# Designing a Minibinder for a Tetratricopeptide Repeat Protein

The target, a tetratricopeptide repeat protein or one domain of it: MLESLEKMLAKGVDNSLLRFGLGKGYLDLKDNAKAAEHLQRCVEFDPKYSAAWKLLGKAHQAQGDSASARQAWEKGIEAALAHGDKQAEKRDGSVPEKTRPPGLKQSPVGAGLPAMAAPRSIS

The starting binder, 92 residues long: MKKKIKKIKKEFKKIAKYYYKEFKKDDGISNFDDEKLDFKDDHQLKLVEQFIKLYKLVKKDPDLISALPSLFIIFKSVAKENYKDDYFDDID

Here is the predicted structure of the unmutated complex.
Amino acid sequence: MLESLEKMLAKGVDNSLLRFGLGKGYLDLKDNAKAAEHLQRCVEFDPKYSAAWKLLGKAHQAQGDSASARQAWEKGIEAALAHGDKQAEKRDGSVPEKTRPPGLKQSPVGAGLPAMAAPRSIS
Amino acid sequence: MKKKIKKIKKEFKKIAKYYYKEFKKDDGISNFDDEKLDFKDDHQLKLVEQFIKLYKLVKKDPDLISALPSLFIIFKSVAKENYKDDYFDDID
């Protein structure tokens, strides 16, 4: 599969669909550097591609680049929320509650919550 | 815009019929046919347009024709990711 996709790319065929396929394929093979390269191009073609941002973050995290992973996942959340708003407007003006990404309820940062927010951290 | 959507749906159905005929009864395209695709969704419509463009290029090029099954697999994967309602459940 990847060899065929690389052949398409070498012939000058390039878009977000092809880049997503390449990125996902390399991620499955644990070639995280190549996965990140293609997924970065994918989101450059289509910044609203929340699934591509998700996988880009996974590729960065697998390389130990937690800062880039967080940035990619934040962009993915923004894209998913913007897409959800557009879908609600198009369909009938309402979107089921579950279309919202679950990570927003359980913010890992806690909106500026240092480790000292819990009274039990140090007595 | 509605005429563009109808044209894209027609092109996609032709490709799905070709896939079914040439590559057997695979649930891949049938799982992502026009009943599961929201052609009013700008992003899904863009993905279908990109797929149609790639299909036409691959089908015409003798060096690329062997990549046609890979193209269908990519589209299935992309469409699946765009239909999921648990976007971040897979983040660990």

The site is mostly helical. The target offers a hydrophobic surface around Met8, Leu17, Leu18 and Phe20, along with polar and charged residues such as Lys7, Lys11, Asn15, Asp46 and Lys54. The binder meets it with helices 3 and 4 and nearby loops.

All structures here are predicted, and every effect comes from a computed assessment of the interface rather than a measurement. Each variant is compared with the parent sequence, the best design up to that point. Residues belong to the binder unless marked as the target's.

## 1. Gln50 to Glu and Tyr87 to Glu

Computed binding stays about level, so the parent sequence is retained. In helix 3, Glu50 reproduces the hydrogen bonds of the similarly shaped glutamine to target Ser16 and the backbone of target Leu17. The loop residue at 87 loses its hold on target Lys54 as the pose shifts, at no evident net cost.

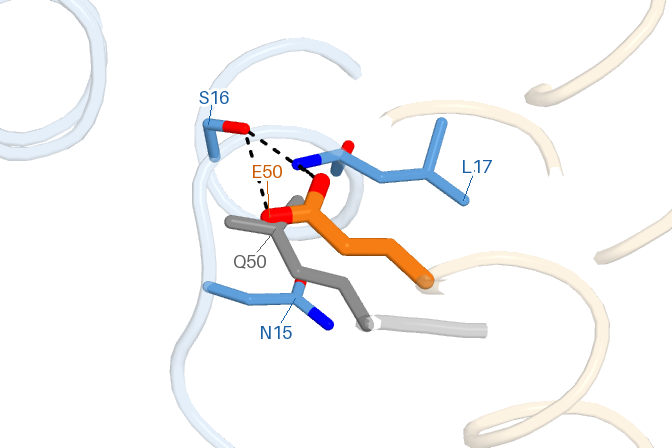
Gln50 to Glu near target Asn15, Ser16 and Leu17, with the old side chain gray, the new one orange and target residues blue. The close-ups each come from a single predicted structure, whose polar contacts are dashed; the text follows the consensus of the predictions, so the two can differ.

## 2. His43 to Lys and Val78 to Ala

Computed binding goes up, and this variant becomes the parent sequence. In helix 3, Lys43 trades histidine's contacts with target Asp46 and Tyr49 for a hydrogen bond to target Ser50 and contact with target His83. In helix 4, Ala78 keeps target Phe20 but no longer reaches target Leu17. Gln50 also moves its hydrogen bonding to target Asn15. Either replacement could be responsible for the gain.

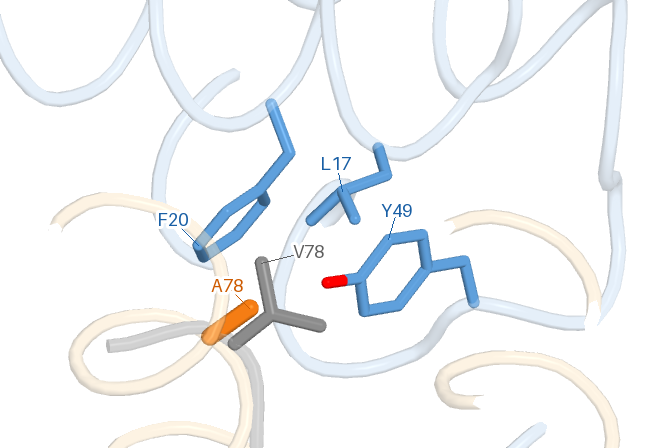
Val78 to Ala near target Leu17, Phe20 and Tyr49.

## 3. Asn82 to Asp

Computed binding hardly moves, and the replacement is dropped. Asn82 in helix 4 rests against target Tyr49, whereas aspartate only grazes target Ala51 in a shifted pose. The original contact probably contributes little.

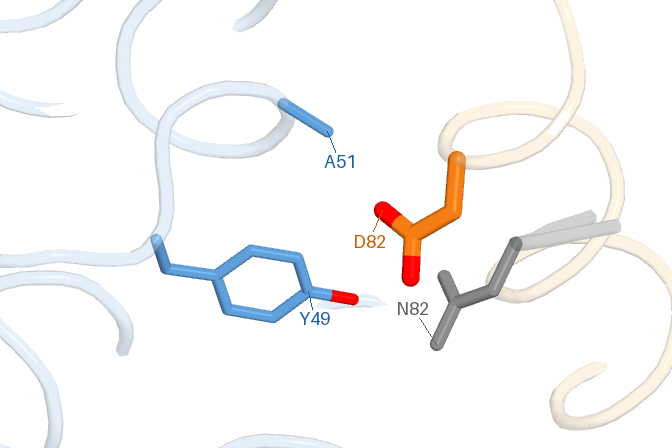
Asn82 to Asp near target Tyr49 and Ala51.

## 4. Asp42 to Glu and Phe88 to Glu

The pair leaves computed binding much the same and is not kept. Position 42 in helix 3 only skims the target with either acid. The loop residue Phe88 lies against target Ile77, while glutamate finds no lasting partner. The pose shifts, perhaps making up for that loss.

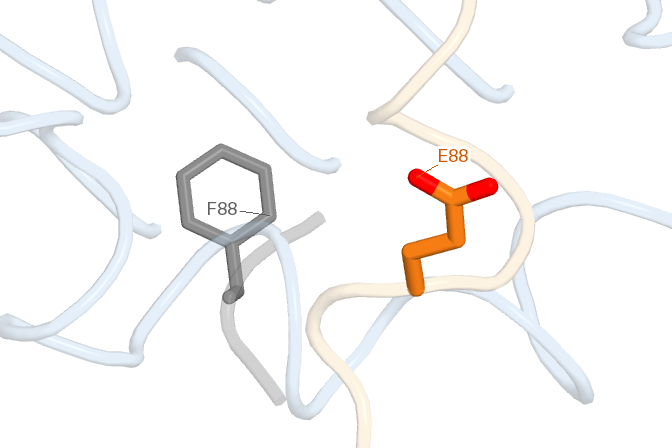
Phe88 to Glu, with the old binder laid onto the new pose and no target residue close enough to draw.

## 5. Phe51 to Leu and Lys84 to Ser

Computed binding goes down, so the parent sequence stands. Both phenylalanine and leucine at 51 in helix 3 touch target Leu17, and position 84 in helix 4 has little contact either way. The smaller leucine may fill the space less well, but the contacts do not explain the decline.

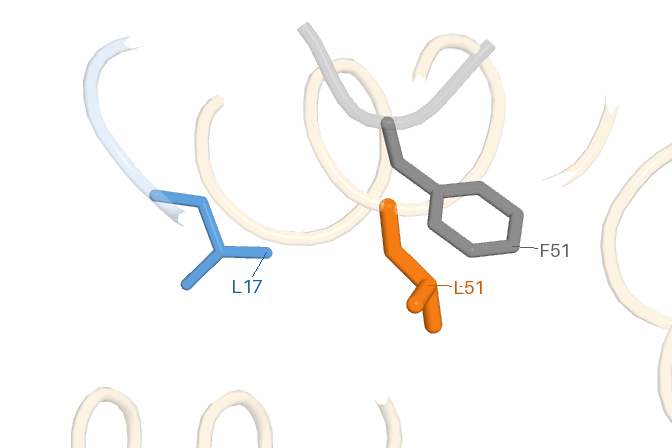
Phe51 to Leu beside target Leu17.

## 6. Ala67 to Glu

This replacement raises computed binding and is carried forward. Alanine in helix 4 simply touches target Ser4 and Met8. Glutamate gives up the latter but hydrogen-bonds to target Ser4 and forms a salt bridge with target Lys7. The pose shifts, and Ser70 also bonds to target Ser4. A long acidic side chain appears to suit this polar, positively charged edge.

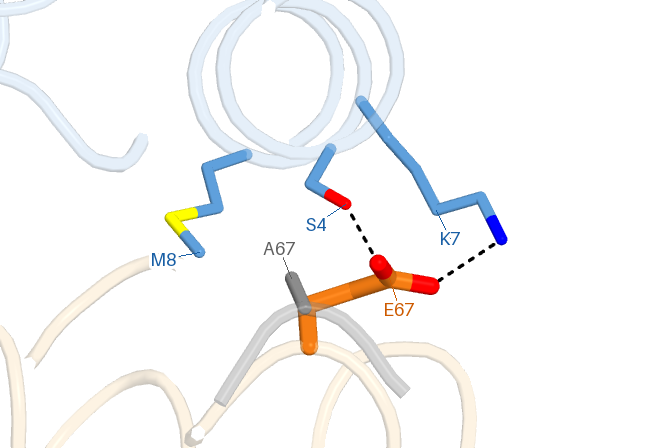
Ala67 to Glu near target Ser4, Lys7 and Met8.

## 7. Asp42 to Ser and Ala78 to Tyr

Computed binding falls steeply, and the variant is discarded. Ser42 loses what was only a marginal contact. Tyr78 reaches beyond target Phe20 to target Leu17 and Tyr49, but the pose shifts and Gln50 loses its hydrogen bond to target Asn15. The bulky ring plausibly displaces the binder, though it is not tested alone. Touching more residues need not mean fitting better.

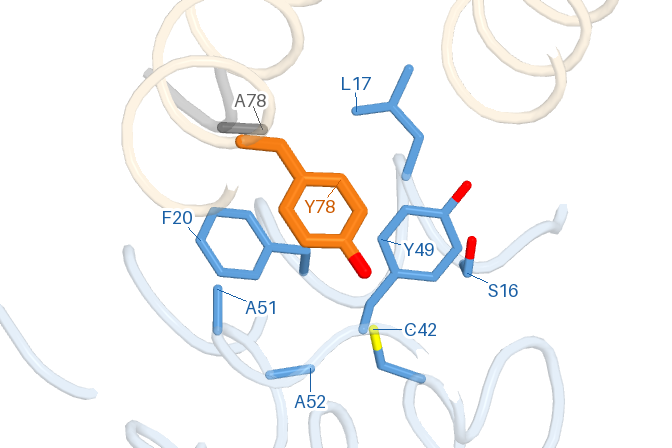
Ala78 to Tyr among target residues including Leu17, Phe20 and Tyr49.

## 8. Leu47 to Ser and Ala78 to Pro

Here computed binding drops sharply, and the parent sequence remains. In the parent, Leu47 of helix 3 touches target Leu17 and Ala78 touches target Phe20; the variant cannot be placed reliably at all. Serine removes hydrophobic surface and proline tends to break helices, so either could be the cause.

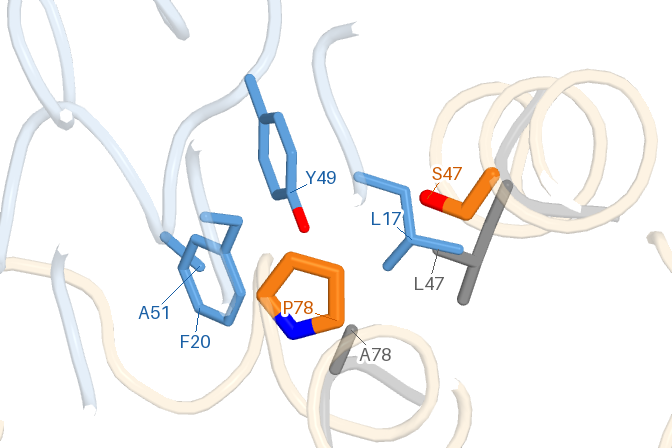
Ala78 to Pro and Leu47 to Ser, laid onto the earlier pose near target Leu17, Phe20, Tyr49 and Ala51.

## 9. Gln50 to Leu

A large fall in computed binding rules this replacement out. Gln50 hydrogen-bonds to target Asn15, and leucine's side chain can neither donate nor accept such a bond. No dependable arrangement of the complex emerges. Since glutamate is tolerated in variant 1, the position seems to need a polar tip.

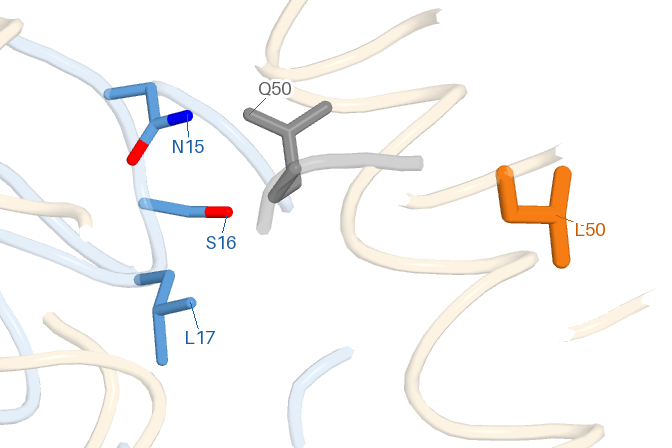
Gln50 to Leu, laid onto the earlier pose near target Asn15, Ser16 and Leu17.

## 10. Lys43 to Gln and Leu54 to Ile

Computed binding goes down, and neither replacement is kept. Gln43 retains target His83 and adds a hydrogen bond to the backbone of target Lys48. In helix 3, Ile54 keeps leucine's contacts with target Asn15, Leu17 and Leu18 and adds target Val13. The pose shifts, but these contacts offer no clear reason for the loss.

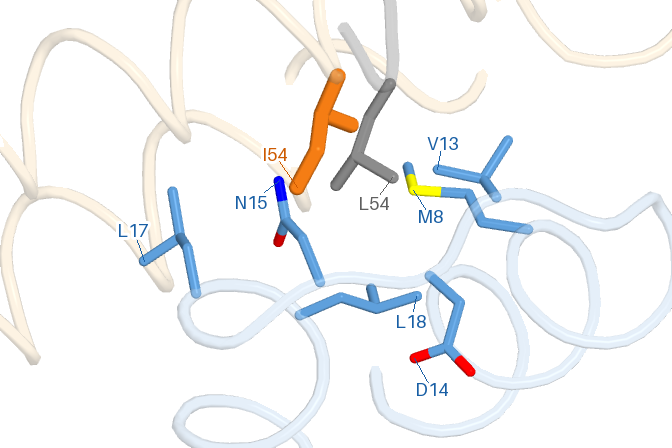
Leu54 to Ile among target residues including Val13, Asn15, Leu17 and Leu18.

## 11. Phe88 to His

There is no real change in computed binding, so phenylalanine stays. In this parent it touches target Lys54, Trp73, Gly76 and Ile77. Histidine holds none of these in the shifted pose, and Ile91 leaves target Trp73. Together with variant 4, this suggests that the ring's contacts are dispensable.

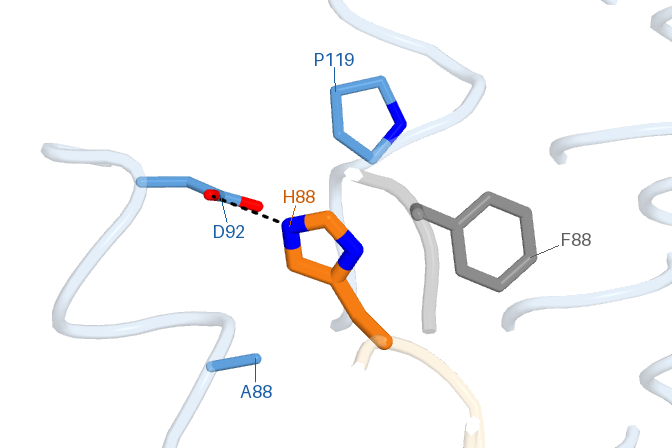
Phe88 to His, with the old binder laid onto the new pose, near target Ala88, Asp92 and Pro119.

## 12. Asp41 to Tyr and Lys46 to Tyr

These replacements lower computed binding and are dropped. The loop residue at 41 loses its hydrogen bond to target His83. In helix 3, Tyr46 gains a hydrogen bond to target Ser16 but cannot keep lysine's salt bridge with target Asp46. The pose shifts too. Losing either charged side chain could account for the result.

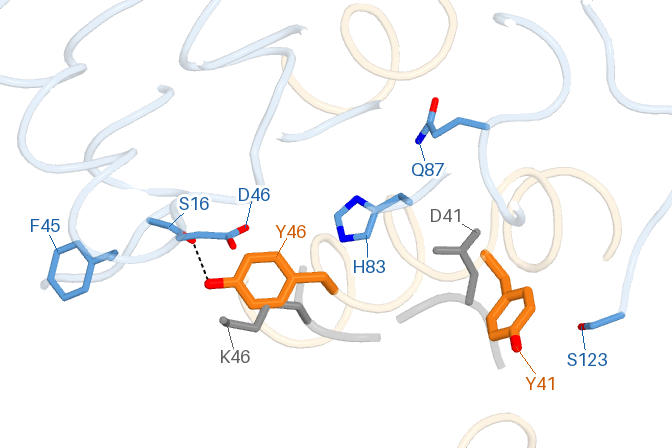
Asp41 to Tyr and Lys46 to Tyr near target residues including Ser16, Asp46 and His83.

## 13. Ser70 to Ala and Asp92 to Asn

Computed binding goes up, making this the new parent sequence. Ala70 in helix 4 gives up the hydrogen bond to target Ser4 and only brushes that region. At the chain's end, Asn92 grazes target Gln61, where aspartate has no stable partner. The contacts do not explain the gain, although alanine's preference for helices might help.

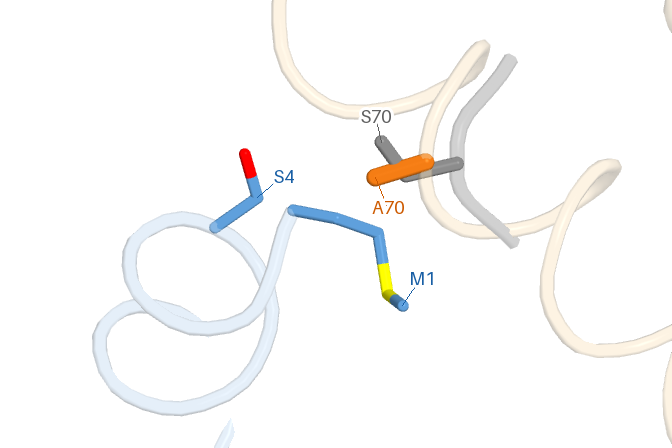
Ser70 to Ala near target Met1 and Ser4.

## 14. Asp41 to Asn

Computed binding declines, so aspartate is retained. Asparagine is almost the same size, yet the hydrogen bond to target His83 disappears and the pose shifts. Tyrosine also loses this bond in variant 12, which suggests that the carboxylate itself matters.

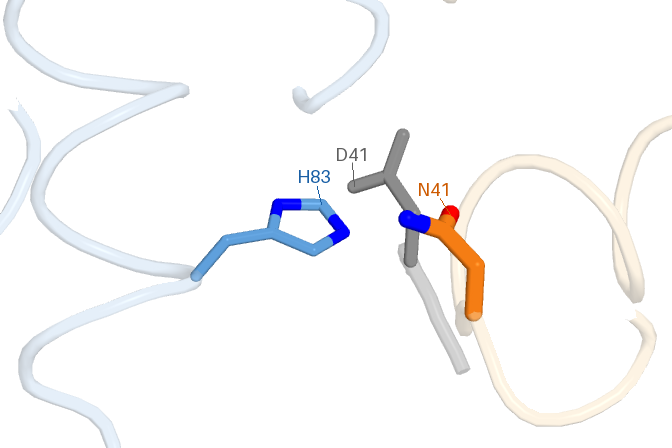
Asp41 to Asn near target His83.

## 15. Gln50 to Glu and Asn82 to Lys

With this pair, computed binding goes down and the parent sequence stands. Glu50 preserves the hydrogen bonds to target Asn15, and Lys82 still lies against target Tyr49, so the contacts leave the drop unexplained. Glutamate's tolerance in variant 1 casts suspicion on the lysine, but that comparison involves another parent and another accompanying replacement.

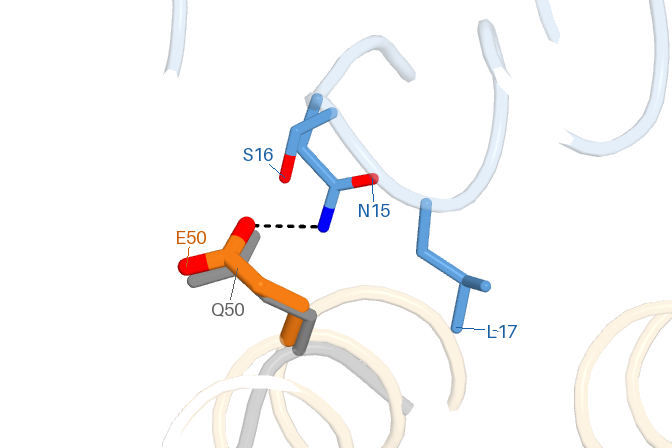
Gln50 to Glu near target Asn15, Ser16 and Leu17.

## 16. Asp89 to Asn and Asp90 to Asn

Computed binding goes down again, and both aspartates stay. In the terminal loop, Asn89 exchanges a faint contact with target Pro119 for one with target Ala80. Asn90 loses the salt bridges to target Lys54 and Lys58. Removing negative charge beside these lysines is the likeliest cause, though neither replacement is isolated.

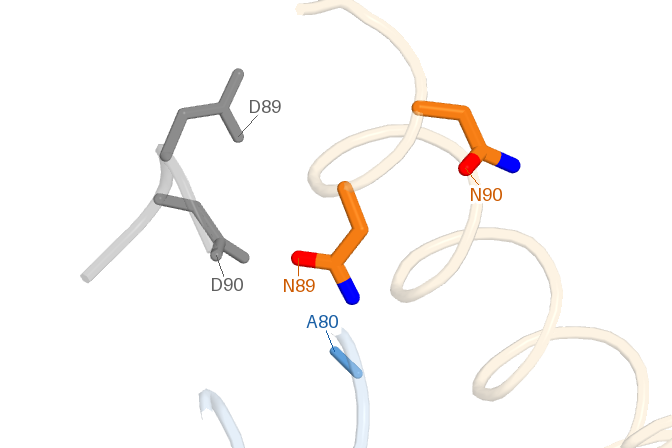
Asp90 to Asn and Asp89 to Asn, with the old binder laid onto the new pose, near target Ala80.

## 17. Asp63 to Glu and Asp85 to Glu

Computed binding holds roughly steady, and the parent sequence is unchanged. The loop residue Glu63 keeps the salt bridge with target Lys11 but loses a backbone hydrogen bond to target Lys7. In helix 4, Glu85 loses aspartate's bonds to target Ser50 and Ala51. Those bonds may matter little, or a new contact between Glu81 and target Leu55 may compensate.

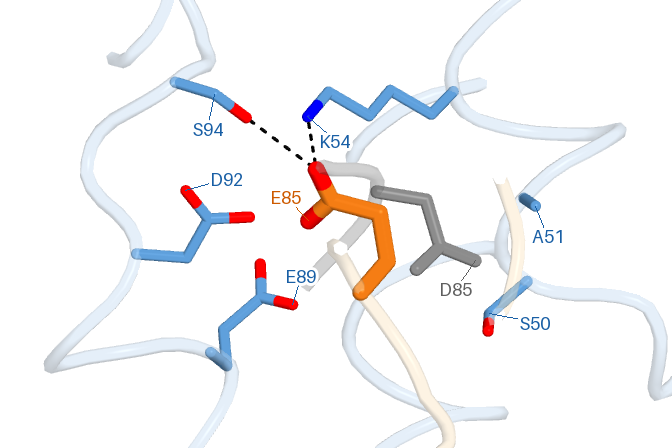
Asp85 to Glu near target residues including Ser50, Ala51 and Lys54.

## 18. Lys46 to Met

The replacement lowers computed binding and is not adopted. Methionine is long like lysine but uncharged, so the salt bridge with target Asp46 gives way to a glancing contact in a shifted pose. As in variant 12, positive charge appears valuable here.

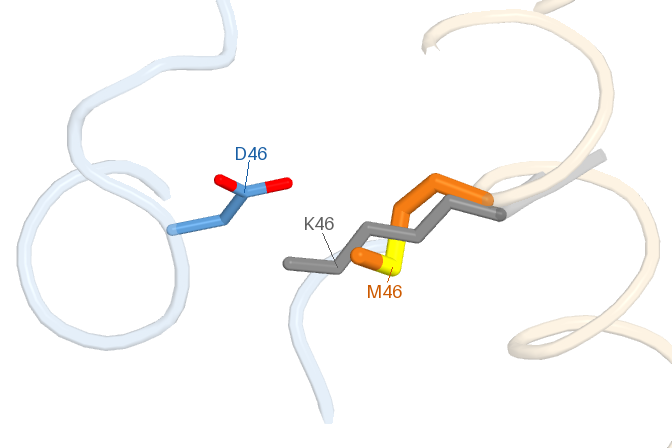
Lys46 to Met beside target Asp46.

## 19. Leu64 to Tyr

Computed binding goes down steeply, so leucine stays. This loop residue nestles against target Lys7, Met8 and Lys11. Tyrosine loses target Met8, while Asp63 loses its salt bridge with target Lys11 and Ile74 parts from target Met1. The ring is probably too large for the space and disturbs its neighbors.

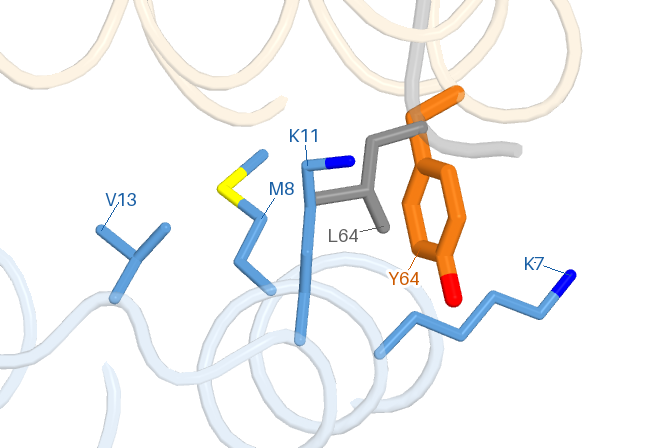
Leu64 to Tyr near target Lys7, Met8, Lys11 and Val13.

## The best design

Variant 13 is the best overall: MKKKIKKIKKEFKKIAKYYYKEFKKDDGISNFDDEKLDFKDDKQLKLVEQFIKLYKLVKKDPDLISELPALFIIFKSAAKENYKDDYFDDIN

It carries His43 to Lys, Ala67 to Glu, Ser70 to Ala, Val78 to Ala and Asp92 to Asn. Its interface is confidently modelled, and its computed binding is far above that of the starting binder.

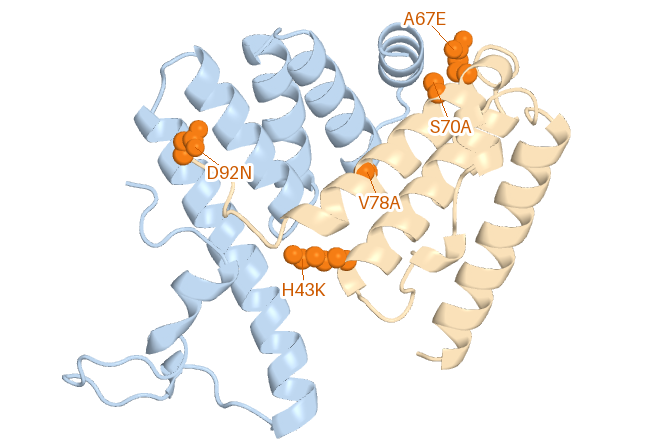
The final complex, with the target pale blue, the binder pale orange and side chains that differ from the start as orange spheres.

## What this target wants from a binder

The predictions favor a hydrophobic center built from side chains of the right size. Leu47, Phe51, Leu54, Ile74 and Phe75 gather around target Leu17, while Val58 and Leu64 cover target Met8. Small Ala78 faces target Phe20. Several of these positions are never varied alone, so their importance is partly inferred from the structure.

Around that center, the predictions favor a polar side chain at 50 for target Asn15 and well-matched charges. Glu67 pairs with target Lys7, Lys46 with target Asp46, and Asp41 with target His83. Acids at 61 and 63 face target Lys11, and Asp90 meets target Lys54 and Lys58. Position 88 is more forgiving.

The clearest things to avoid are leucine at 50, tyrosine at 64, and loss of charge at 41 or 46. On the evidence of paired replacements, the predictions also disfavor tyrosine or proline at 78 and neutralizing the aspartates at 89 and 90.